# Antibody substitutions against a fish Ig-like domain

The target is an Ig-like domain-containing protein from teleost fish.

Target sequence: MTPSICFLLCWLALPLQGLEIFNPEEVEYIRSNATATVGGSVTLGCGTVAPTIYIWGFTKPGTDNNVAVAHNYGLGPKVQAQFGSLGRIQLQENSSALVIEELQKDAAGMYTCQALFDTDEGARITFYFTRLEVEDN

The binder is an antibody Fv, numbered sequentially along each chain.

Starting design: VH: QVQLQQSGAELVRPGASVTLSCKASGYRFAGMYIHWVKQTPVHGLEWIGTIEDIIGMTAYNQKFKGKAILTAGKSSSTAYMELRSLTSEDSAVYYCTGRDRSNIYWGQGTLVTVSA VL: DVVMTQTPLSLPVSLGDQASISCRSSQSLLNKYGDTLLHWYLQKPGQSPNLLIYKVSNRASGVPDRFSGSGSGTDFTLKISRVEAEDLGVYFCSQDTYDPSTFGGGTKLEIK

The predicted pose of the binder on its target:
């Protein structure tokens, strides 16, 4: 099976975009742990540079339901209002980190950030998983 | 060029359910976020919810929680929206939309008509 | 939910005219990060909406410079310096500052 010269040249001339849903070399999984106290604050990382798109999800302990709590779909950072029971959730424009202040005990659980980086060589995705424990004062 | 191709028009009875699809084709990002938007003459444009297609992470407008159920077919590059317990208020054009770094892409829309 | 009110509902113009569309929100759209998440979309006849302007004044890719956005707080304006036939359609403002994201009711730009 031989690709045509036109196909190969056209590919090189286009801005590099992934033509597949999933490229294993573009997906990275990073796991960490964090501990904080009720009423305190925590910062959960989602990369060292701001991704093109990111979404933060929360999974309550003992469940499999990963529900978005904050995101930036490329039109600016946004926090979902219905998750104020975790604490005061914040995002900053040039940071994908999730900040939770005035932490509530119910904020304990798994936090997942999907970070998508649009590079000249295609999309790259990193998942950041942080298990957060919240201790009483 | 990324294209979002939506499923065809639906004519359905009150009380039924319908599943709409949105397939990404051509150039696309892995792990695409797909947003769903409802359009009616009365309410204009309303954001329904968002789904991420690798791990199934969802966010919903509270107004549509329970009405709309978002899922994704990981191997098929397709997002789905099920609309449950249809009433005439669910008659609308439904769009999916997604993006890359520079552009936002919209599907062509799917008309759902709920009629007895 | 944040209410987005657009005026006028219909804006008849001649080609080459300047057009101005107002969008007003029920709450300030300045978020706690210092961003104003107010956007403009154009829906041409028979088409889906497409992004024109994001974060008040930034033109989306491929949008001609005859489109400009301005405003702050609760009051925002989209201007088209010289209307062309391809600019006809319905313009929507939207806000992403408060959950859920909401849209204005639209302004139809049409030929006199």
């Amino acid at each position: 099976m031989t690709p045509s010269i036109c196909f190969l040249l056209c590919w090189l001339a286009l801005p590099l975009q992934g033509l597949e849903i999933f490229n294993p070399e573009e997906v990275e999984y990073i796991r960490s742990n964090a501990t904080a106290t009720v009423g305190g604050s925590v910062t959960l990382g989602c990369g060292t540079v701001a991704p093109t798109i990111y979404i933060w999800g929360f999974t309550k302990p003992g469940t499999d339901n990963n529900v978005a709590v904050a995101h930036n779909y490329g039109l600016g950072p946004k926090v979902q209002a219905q998750f104020g029971s975790l604490g005061r959730i914040q995002l900053q424009e040039n940071s994908s980190a999730l900040v939770i202040e005035e932490l509530q005990k119910d904020a304990a659980g798994m936090y997942t950030c999907q970070a998508l980086f649009d590079t000249d060589e295609g999309a790259r995705i990193t998942f950041y998983f942080t298990r957060l424990e919240v201790e009483d004062n | 060029q990324v294209q979002l191709q939506q499923s065809g028009a639906e004519l359905v009875r009150p009380g039924a359910s319908v599943t709409l699809s949105c397939k990404a084709s051509g150039y696309r990002f892995a792990g695409m976020y797909i947003h769903w938007v409802k359009q009616t003459p009365v309410h204009g444009l309303e954001w329904i919810g968002t789904i991420e297609d690798i791990i199934g992470m969802t966010a919903y407008n509270q107004k549509f929680k329970g009405k709309a159920i978002l899922t994704a077919g990981k191997s098929s590059s397709t997002a789905y929206m099920e609309l449950r317990s249809l009433t005439s208020e669910d008659s609308a054009v439904y769009y999916c939309t997604g993006r890359d770094r520079s552009n936002i892409y919209w599907g062509q829309g799917t008309l759902v008509t709920v009629s007895a | 939910d944040v209410v987005m009110t657009q005026t006028p509902l219909s804006l008849p113009v001649s080609l080459g005219d300047q057009a101005s569309i107002s969008c007003r929100s029920s709450q300030s759209l300045l978020n706690k990060y210092g961003d104003t998440l107010l956007h403009w979309y154009l829906q041409k006849p028979g088409q889906s909406p497409n992004l024109l302007i994001y974060k008040v004044s930034n033109r989306a890719s491929g949008v001609p410079d005859r489109f400009s956005g301005s405003g702050s707080g609760t009051d925002f304006t989209l201007k088209i310096s010289r209307v062309e036939a391809e600019d006809l359609g319905v313009y929507f403002c939207s806000q992403d500052t408060y959950d859920p994201s909401t849209f204005g009711g639209g302004t139809k730009l049409e030929i006199k």

The site combines target strands, bearing Ile53, Ile55 and Gln114, with a loop running from Tyr73 to Gln82. All structures and binding effects here come from computational prediction, not experiment. Each variant is built on and compared with the baseline, the best design so far.

## Contacts around the target loop

Problem: Say whether heavy-chain Tyr33 to Lys with light-chain Leu37 to Trp raises predicted binding.

Solution: It lowers it. Tyr33 lies against target Ile53, Ile55 and Tyr73 and hydrogen-bonds to Gln114, while Leu37 meets Gly76. The variant cannot be placed reliably. Lysine may suit that largely nonpolar patch poorly, or tryptophan may crowd the loop.

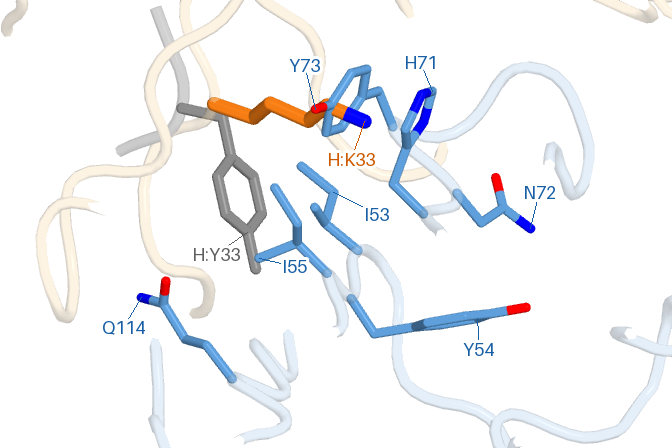
Heavy-chain Tyr33 to Lys, overlaid on the earlier pose near target Ile55 and Tyr73, with the old side chain gray, the new orange and target residues blue. Only one of the repeated predictions is pictured each time, with dashes for its possible hydrogen bonds; the text goes by what most predictions agree on, which may be fewer bonds.

Problem: Is heavy-chain Ile104 to Val, with light-chain Tyr33 to Lys and Tyr98 to Val, expected to enhance or reduce affinity?

Solution: It is expected to reduce it, and the pose becomes uncertain. Ile104 and Tyr98 only graze target Leu75 and Lys78, respectively. Tyr33 has more to lose, contacting Pro77, Gln90 and the Leu91 backbone, but its effect is not isolated.

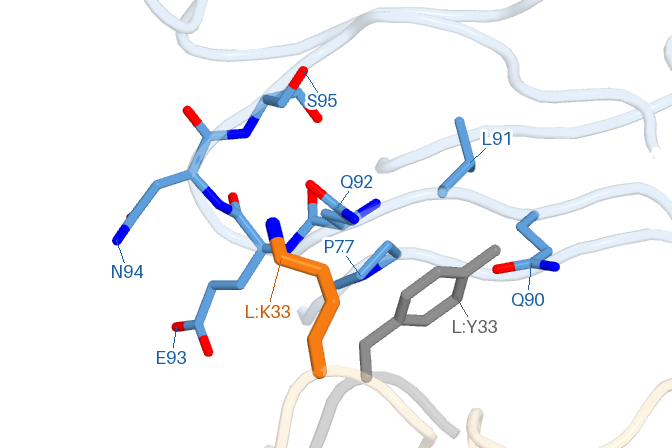
Light-chain Tyr33 to Lys, overlaid on the earlier pose near target Pro77, Gln90 and Leu91.

## CDR-H3, CDR-L3 and their neighbors

Problem: Does heavy-chain Ser102 to Arg make the antibody bind better?

Solution: Yes, predicted binding rises, and this becomes the baseline. The pose shifts, but neither residue touches the target consistently, so direct contacts do not explain the gain.

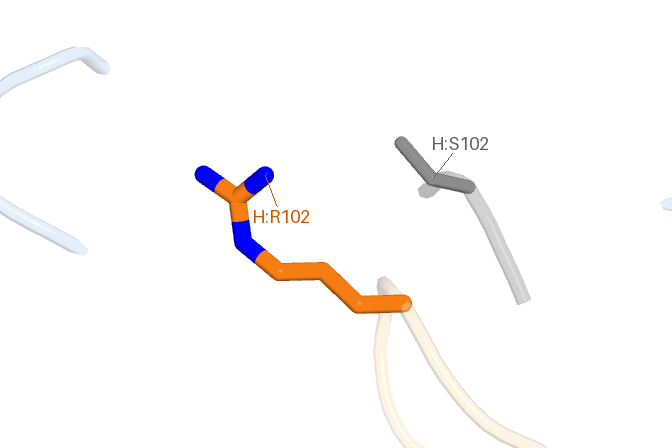
Heavy-chain Ser102 to Arg, with no target residue close enough to draw.

Problem: Is the variant with heavy-chain Arg101 to Tyr and light-chain Asp99 to Gly stronger or weaker than the baseline?

Solution: Far weaker, by prediction, with no dependable pose. The substitutions remove salt bridges from Arg101 to target Asp118 and from Asp99 to target Lys78, and either loss could matter.

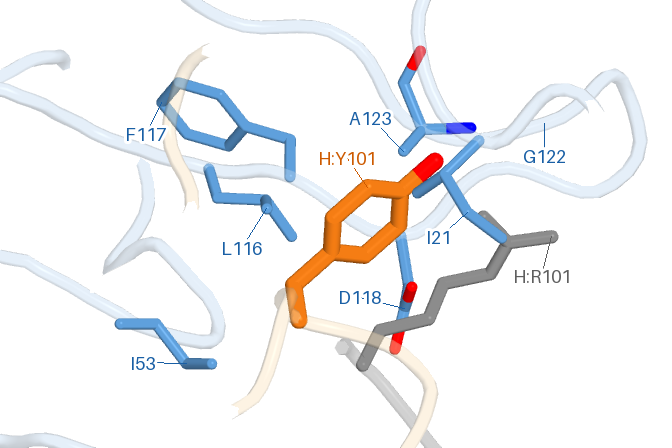
Heavy-chain Arg101 to Tyr, overlaid on the earlier pose near target Leu116, Asp118 and Ala123.

Problem: Say whether heavy-chain Tyr33 to Arg, Glu52 to Leu and Arg101 to Asn together raise predicted binding.

Solution: They lower it sharply, leaving the placement unresolved. Tyr33's nonpolar patch receives a charge, Glu52 beside target Gln114 loses its polar tip, and neutral asparagine cannot keep the Asp118 salt bridge. Their shares are unknown.

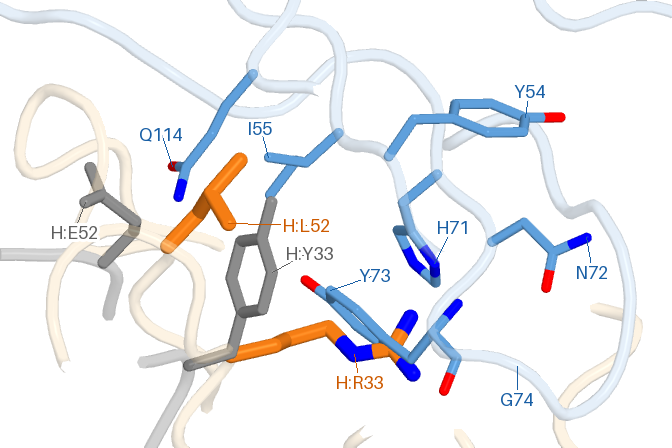
Heavy-chain Tyr33 to Arg and Glu52 to Leu, overlaid on the earlier pose near target Ile55, Tyr73 and Gln114.

Problem: Is light-chain Asp99 to Gly alone expected to enhance or reduce affinity?

Solution: It is expected to reduce it greatly, and no credible pose emerges. This baseline apparently depends on Asp99's salt bridge to target Lys78. The substitution could by itself explain the earlier drop alongside heavy-chain Arg101 to Tyr.

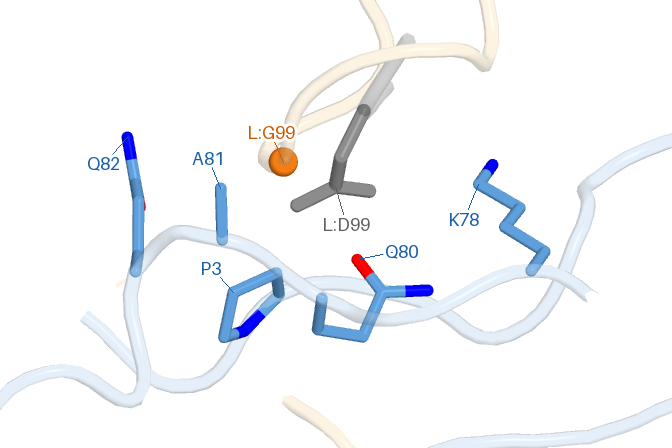
Light-chain Asp99 to Gly near target Lys78, Gln80 and Ala81.

Problem: Do heavy-chain Arg99 to Pro and Arg101 to Tyr improve binding?

Solution: Yes, modelled binding goes up, and both carry forward. Arg99 contacts target Ile53 and hydrogen-bonds to the Tyr73 backbone, whereas proline just brushes Tyr73. Tyr101 settles against Leu116, Asp118 and Ala123. In the shifted pose, heavy-chain Arg102 takes over the Asp118 salt bridge, plausibly freeing position 101 for aromatic packing.

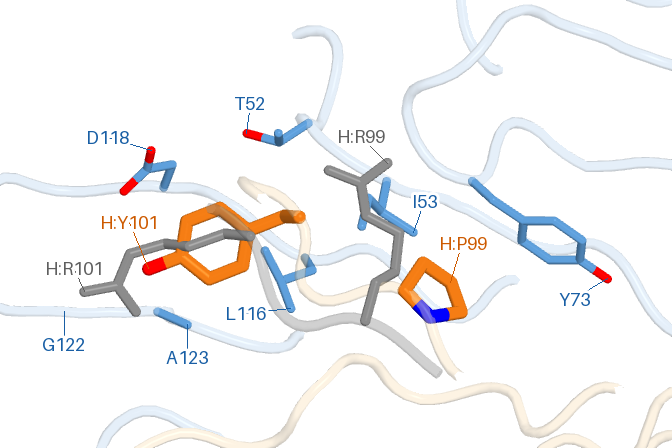
Heavy-chain Arg99 to Pro and Arg101 to Tyr near target Tyr73, Leu116 and Asp118.

Problem: Is the variant with heavy-chain Tyr101 to His and Arg102 to Tyr stronger or weaker than the baseline?

Solution: It is predicted to be weaker. His101 leaves the target's Leu116 patch for Thr52 and Ile53, while Tyr102 trades the Asp118 salt bridge for contact with Leu16. Leaving that acid unpaired may contribute.

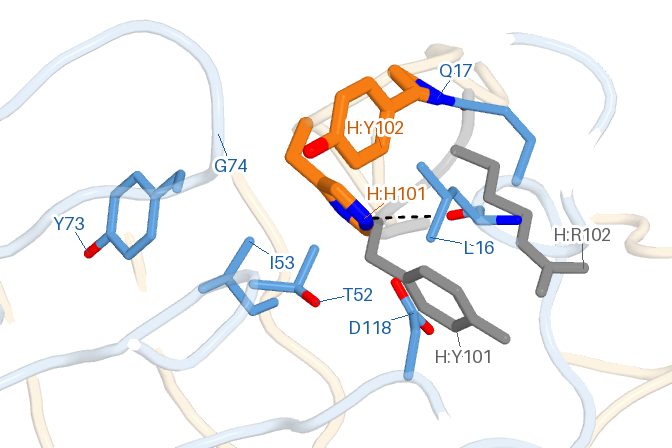
Heavy-chain Tyr101 to His and Arg102 to Tyr near target Leu16, Ile53 and Asp118, with the old binder overlaid on the new pose.

## CDR-H2, CDR-L1 and nearby loops

Problem: Say whether heavy-chain Ile54 to Tyr raises predicted binding.

Solution: It lowers it. Tyrosine keeps isoleucine's contact with target Phe127 and adds a hydrogen bond to target Tyr29, so these contacts do not explain the decline. The pose shifts, perhaps to accommodate the larger ring.

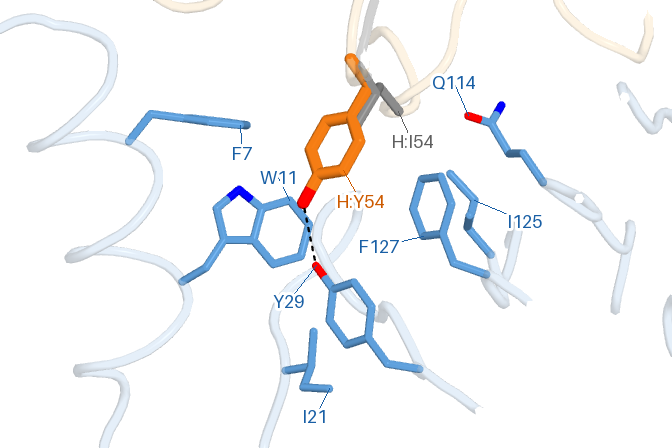
Heavy-chain Ile54 to Tyr near target Tyr29, Ile125 and Phe127.

Problem: Is heavy-chain Asp53 to Tyr with light-chain Tyr33 to Gln expected to enhance or reduce affinity?

Solution: It is expected to enhance it, and both are kept. Position 53 has no stable contact either way, and Gln33 preserves tyrosine's contacts with target Pro77 and Leu91. The benefit may lie in the altered pose: heavy-chain Arg28 pairs with Asp118, and heavy-chain Phe29 reaches Ile53 and Leu116, although some other packing is lost.

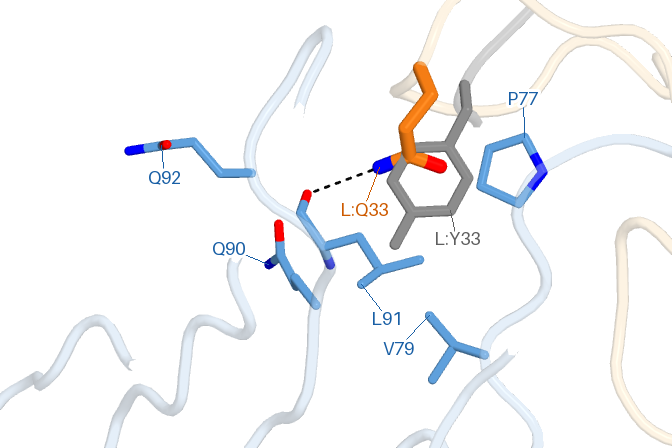
Light-chain Tyr33 to Gln near target Pro77, Gln90 and Leu91.

Problem: Do light-chain Gln33 to Tyr, Asp35 to Asn and Asp99 to Gly improve binding?

Solution: Yes, computed binding improves, giving a new baseline. Tyr33 rests on target Gln90, while Asn35 stays against Pro77 and inherits Gln33's hydrogen bond to the Leu91 backbone. Light-chain Lys55 gains a salt bridge to Glu93, and light-chain Asp96 gains one to Lys78. Asp99 now merely skims Gln80 and Gln82, which probably explains why glycine has become tolerable.

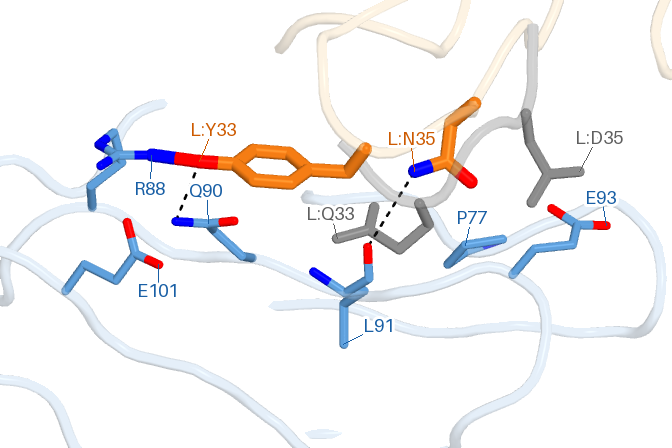
Light-chain Gln33 to Tyr and Asp35 to Asn near target Pro77, Gln90 and Leu91, with the old binder overlaid on the new pose.

Problem: Is the variant with heavy-chain Ile104 to Val and light-chain Tyr33 to Arg stronger or weaker than the baseline?

Solution: Stronger, in the prediction, and both are retained. The smaller valine loosens contact with target Leu75. Arg33 goes beyond tyrosine's packing against Gln90, hydrogen-bonding to it, touching Leu91 and forming a salt bridge with Glu101. That suggests arginine helps, though it is not tested alone. The earlier lysine had a different pose and different accompanying changes.

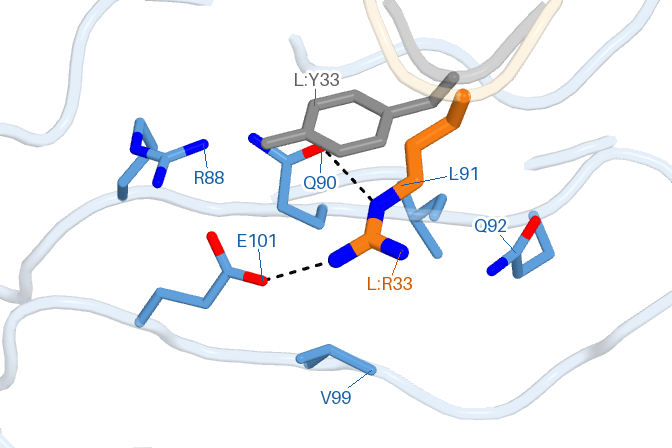
Light-chain Tyr33 to Arg near target Gln90, Leu91 and Glu101.

Problem: Say whether heavy-chain Ile55 to Leu with Gly56 to Arg raises predicted binding.

Solution: Binding is predicted to stay about flat, so the baseline stands. Leu55 keeps target Leu16 and Thr112, exchanging Asn66 for Gln114 and Phe127. Gly56 hardly reaches Asn66, whereas Arg56 hydrogen-bonds to Gln17. Heavy-chain Ile54 loses its backbone bond to Gln17, so gains and losses may cancel.

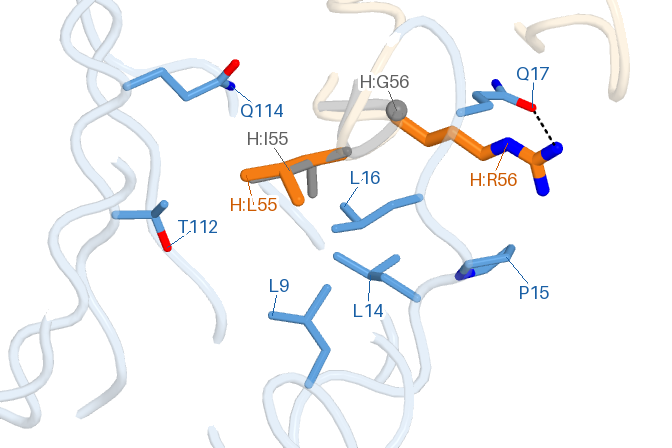
Heavy-chain Ile55 to Leu and Gly56 to Arg near target Leu16, Gln17 and Thr112.

## The light-chain framework and surrounding CDRs

Problem: Is heavy-chain Tyr27 to Gly with light-chain Tyr54 to Gly expected to enhance or reduce affinity?

Solution: It is expected to reduce it severely, with no trustworthy pose. Tyr27 only grazes target Ile21, while framework Tyr54 presses against Leu75. Glycine removes both rings and may also loosen the antibody's own structure.

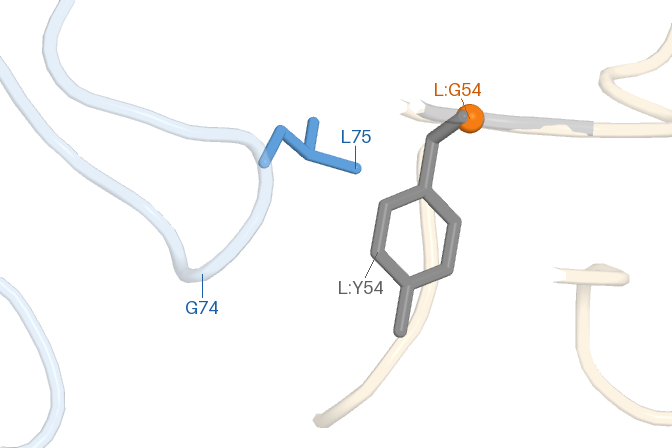
Light-chain Tyr54 to Gly, overlaid on the earlier pose near target Gly74 and Leu75.

Problem: Does heavy-chain Ala59 to Arg with light-chain Tyr54 to Val improve binding?

Solution: No, predicted binding is much worse, and the placement is again uncertain. Ala59 fits against target Ala68 and Gln80, where arginine may be too bulky. Valine may be too short to cover Leu75. Both variants lacking Tyr54 fare badly, implicating its ring without isolating it.

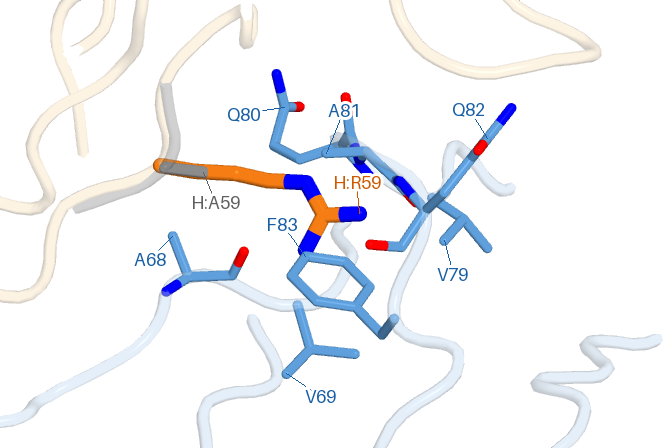
Heavy-chain Ala59 to Arg, overlaid on the earlier pose near target Ala68 and Gln80.

Problem: Is the variant with heavy-chain Ile55 to Leu and light-chain Asn35 to Asp stronger or weaker than the baseline?

Solution: It is modelled as weaker. Leu55 keeps target Thr112, loses Leu16, and gains Phe127 and a backbone bond to Asn66. Asp35 still touches Pro77 but loses the Leu91 hydrogen bond and sits near negatively charged Glu93. Since Leu55 also appears in a neutral variant, aspartate is the likelier cause.

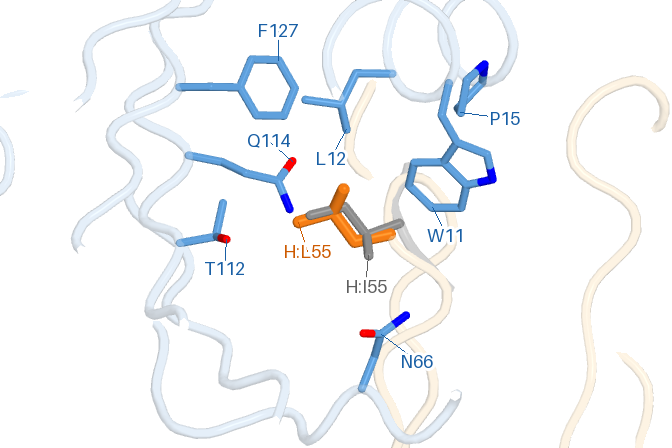
Heavy-chain Ile55 to Leu near target Asn66, Thr112 and Phe127.

## The whole interface

The best design is the variant that introduces heavy-chain Val104 and light-chain Arg33. It also carries heavy-chain Tyr53, Pro99, Tyr101 and Arg102, and light-chain Asn35 and Gly99. Its interface is confidently modelled, and it is predicted to bind far better than the start.

Final design: VH: QVQLQQSGAELVRPGASVTLSCKASGYRFAGMYIHWVKQTPVHGLEWIGTIEYIIGMTAYNQKFKGKAILTAGKSSSTAYMELRSLTSEDSAVYYCTGPDYRNVYWGQGTLVTVSA VL: DVVMTQTPLSLPVSLGDQASISCRSSQSLLNKRGNTLLHWYLQKPGQSPNLLIYKVSNRASGVPDRFSGSGSGTDFTLKISRVEAEDLGVYFCSQDTYGPSTFGGGTKLEIK

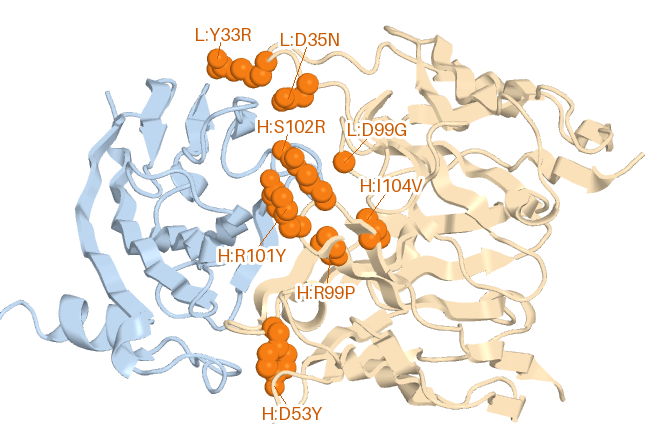
The final complex, with the target pale blue, the binder pale orange and side chains that differ from the start as orange spheres.

On the heavy chain, the predictions favor aromatic Phe29 and Tyr33 over target Ile53, Leu116, Ile55 and Tyr73. They favor aliphatic side chains at 54 and 55 against Leu16, Phe127 and Thr112, and small Ala59 beside Ala68. Met57 and the Thr58 backbone hold the target's Asn66 to Ala68 strand, while an arginine, finally Arg28, pairs with Asp118.

On the light chain, they favor Tyr54 against target Leu75, a neutral hydrogen-bond donor at 35 for the Leu91 backbone, and complementary charges: Arg33 for Glu101, Lys55 for Glu93 and Asp96 for Lys78.

They discourage charge at heavy-chain 33, tyrosine at heavy-chain 54, bulk at heavy-chain 59, shrinking light-chain Tyr54, and an acid near target Glu93, though most of this rests on combined substitutions. Removing a salt bridge appears safest when another residue can take it over.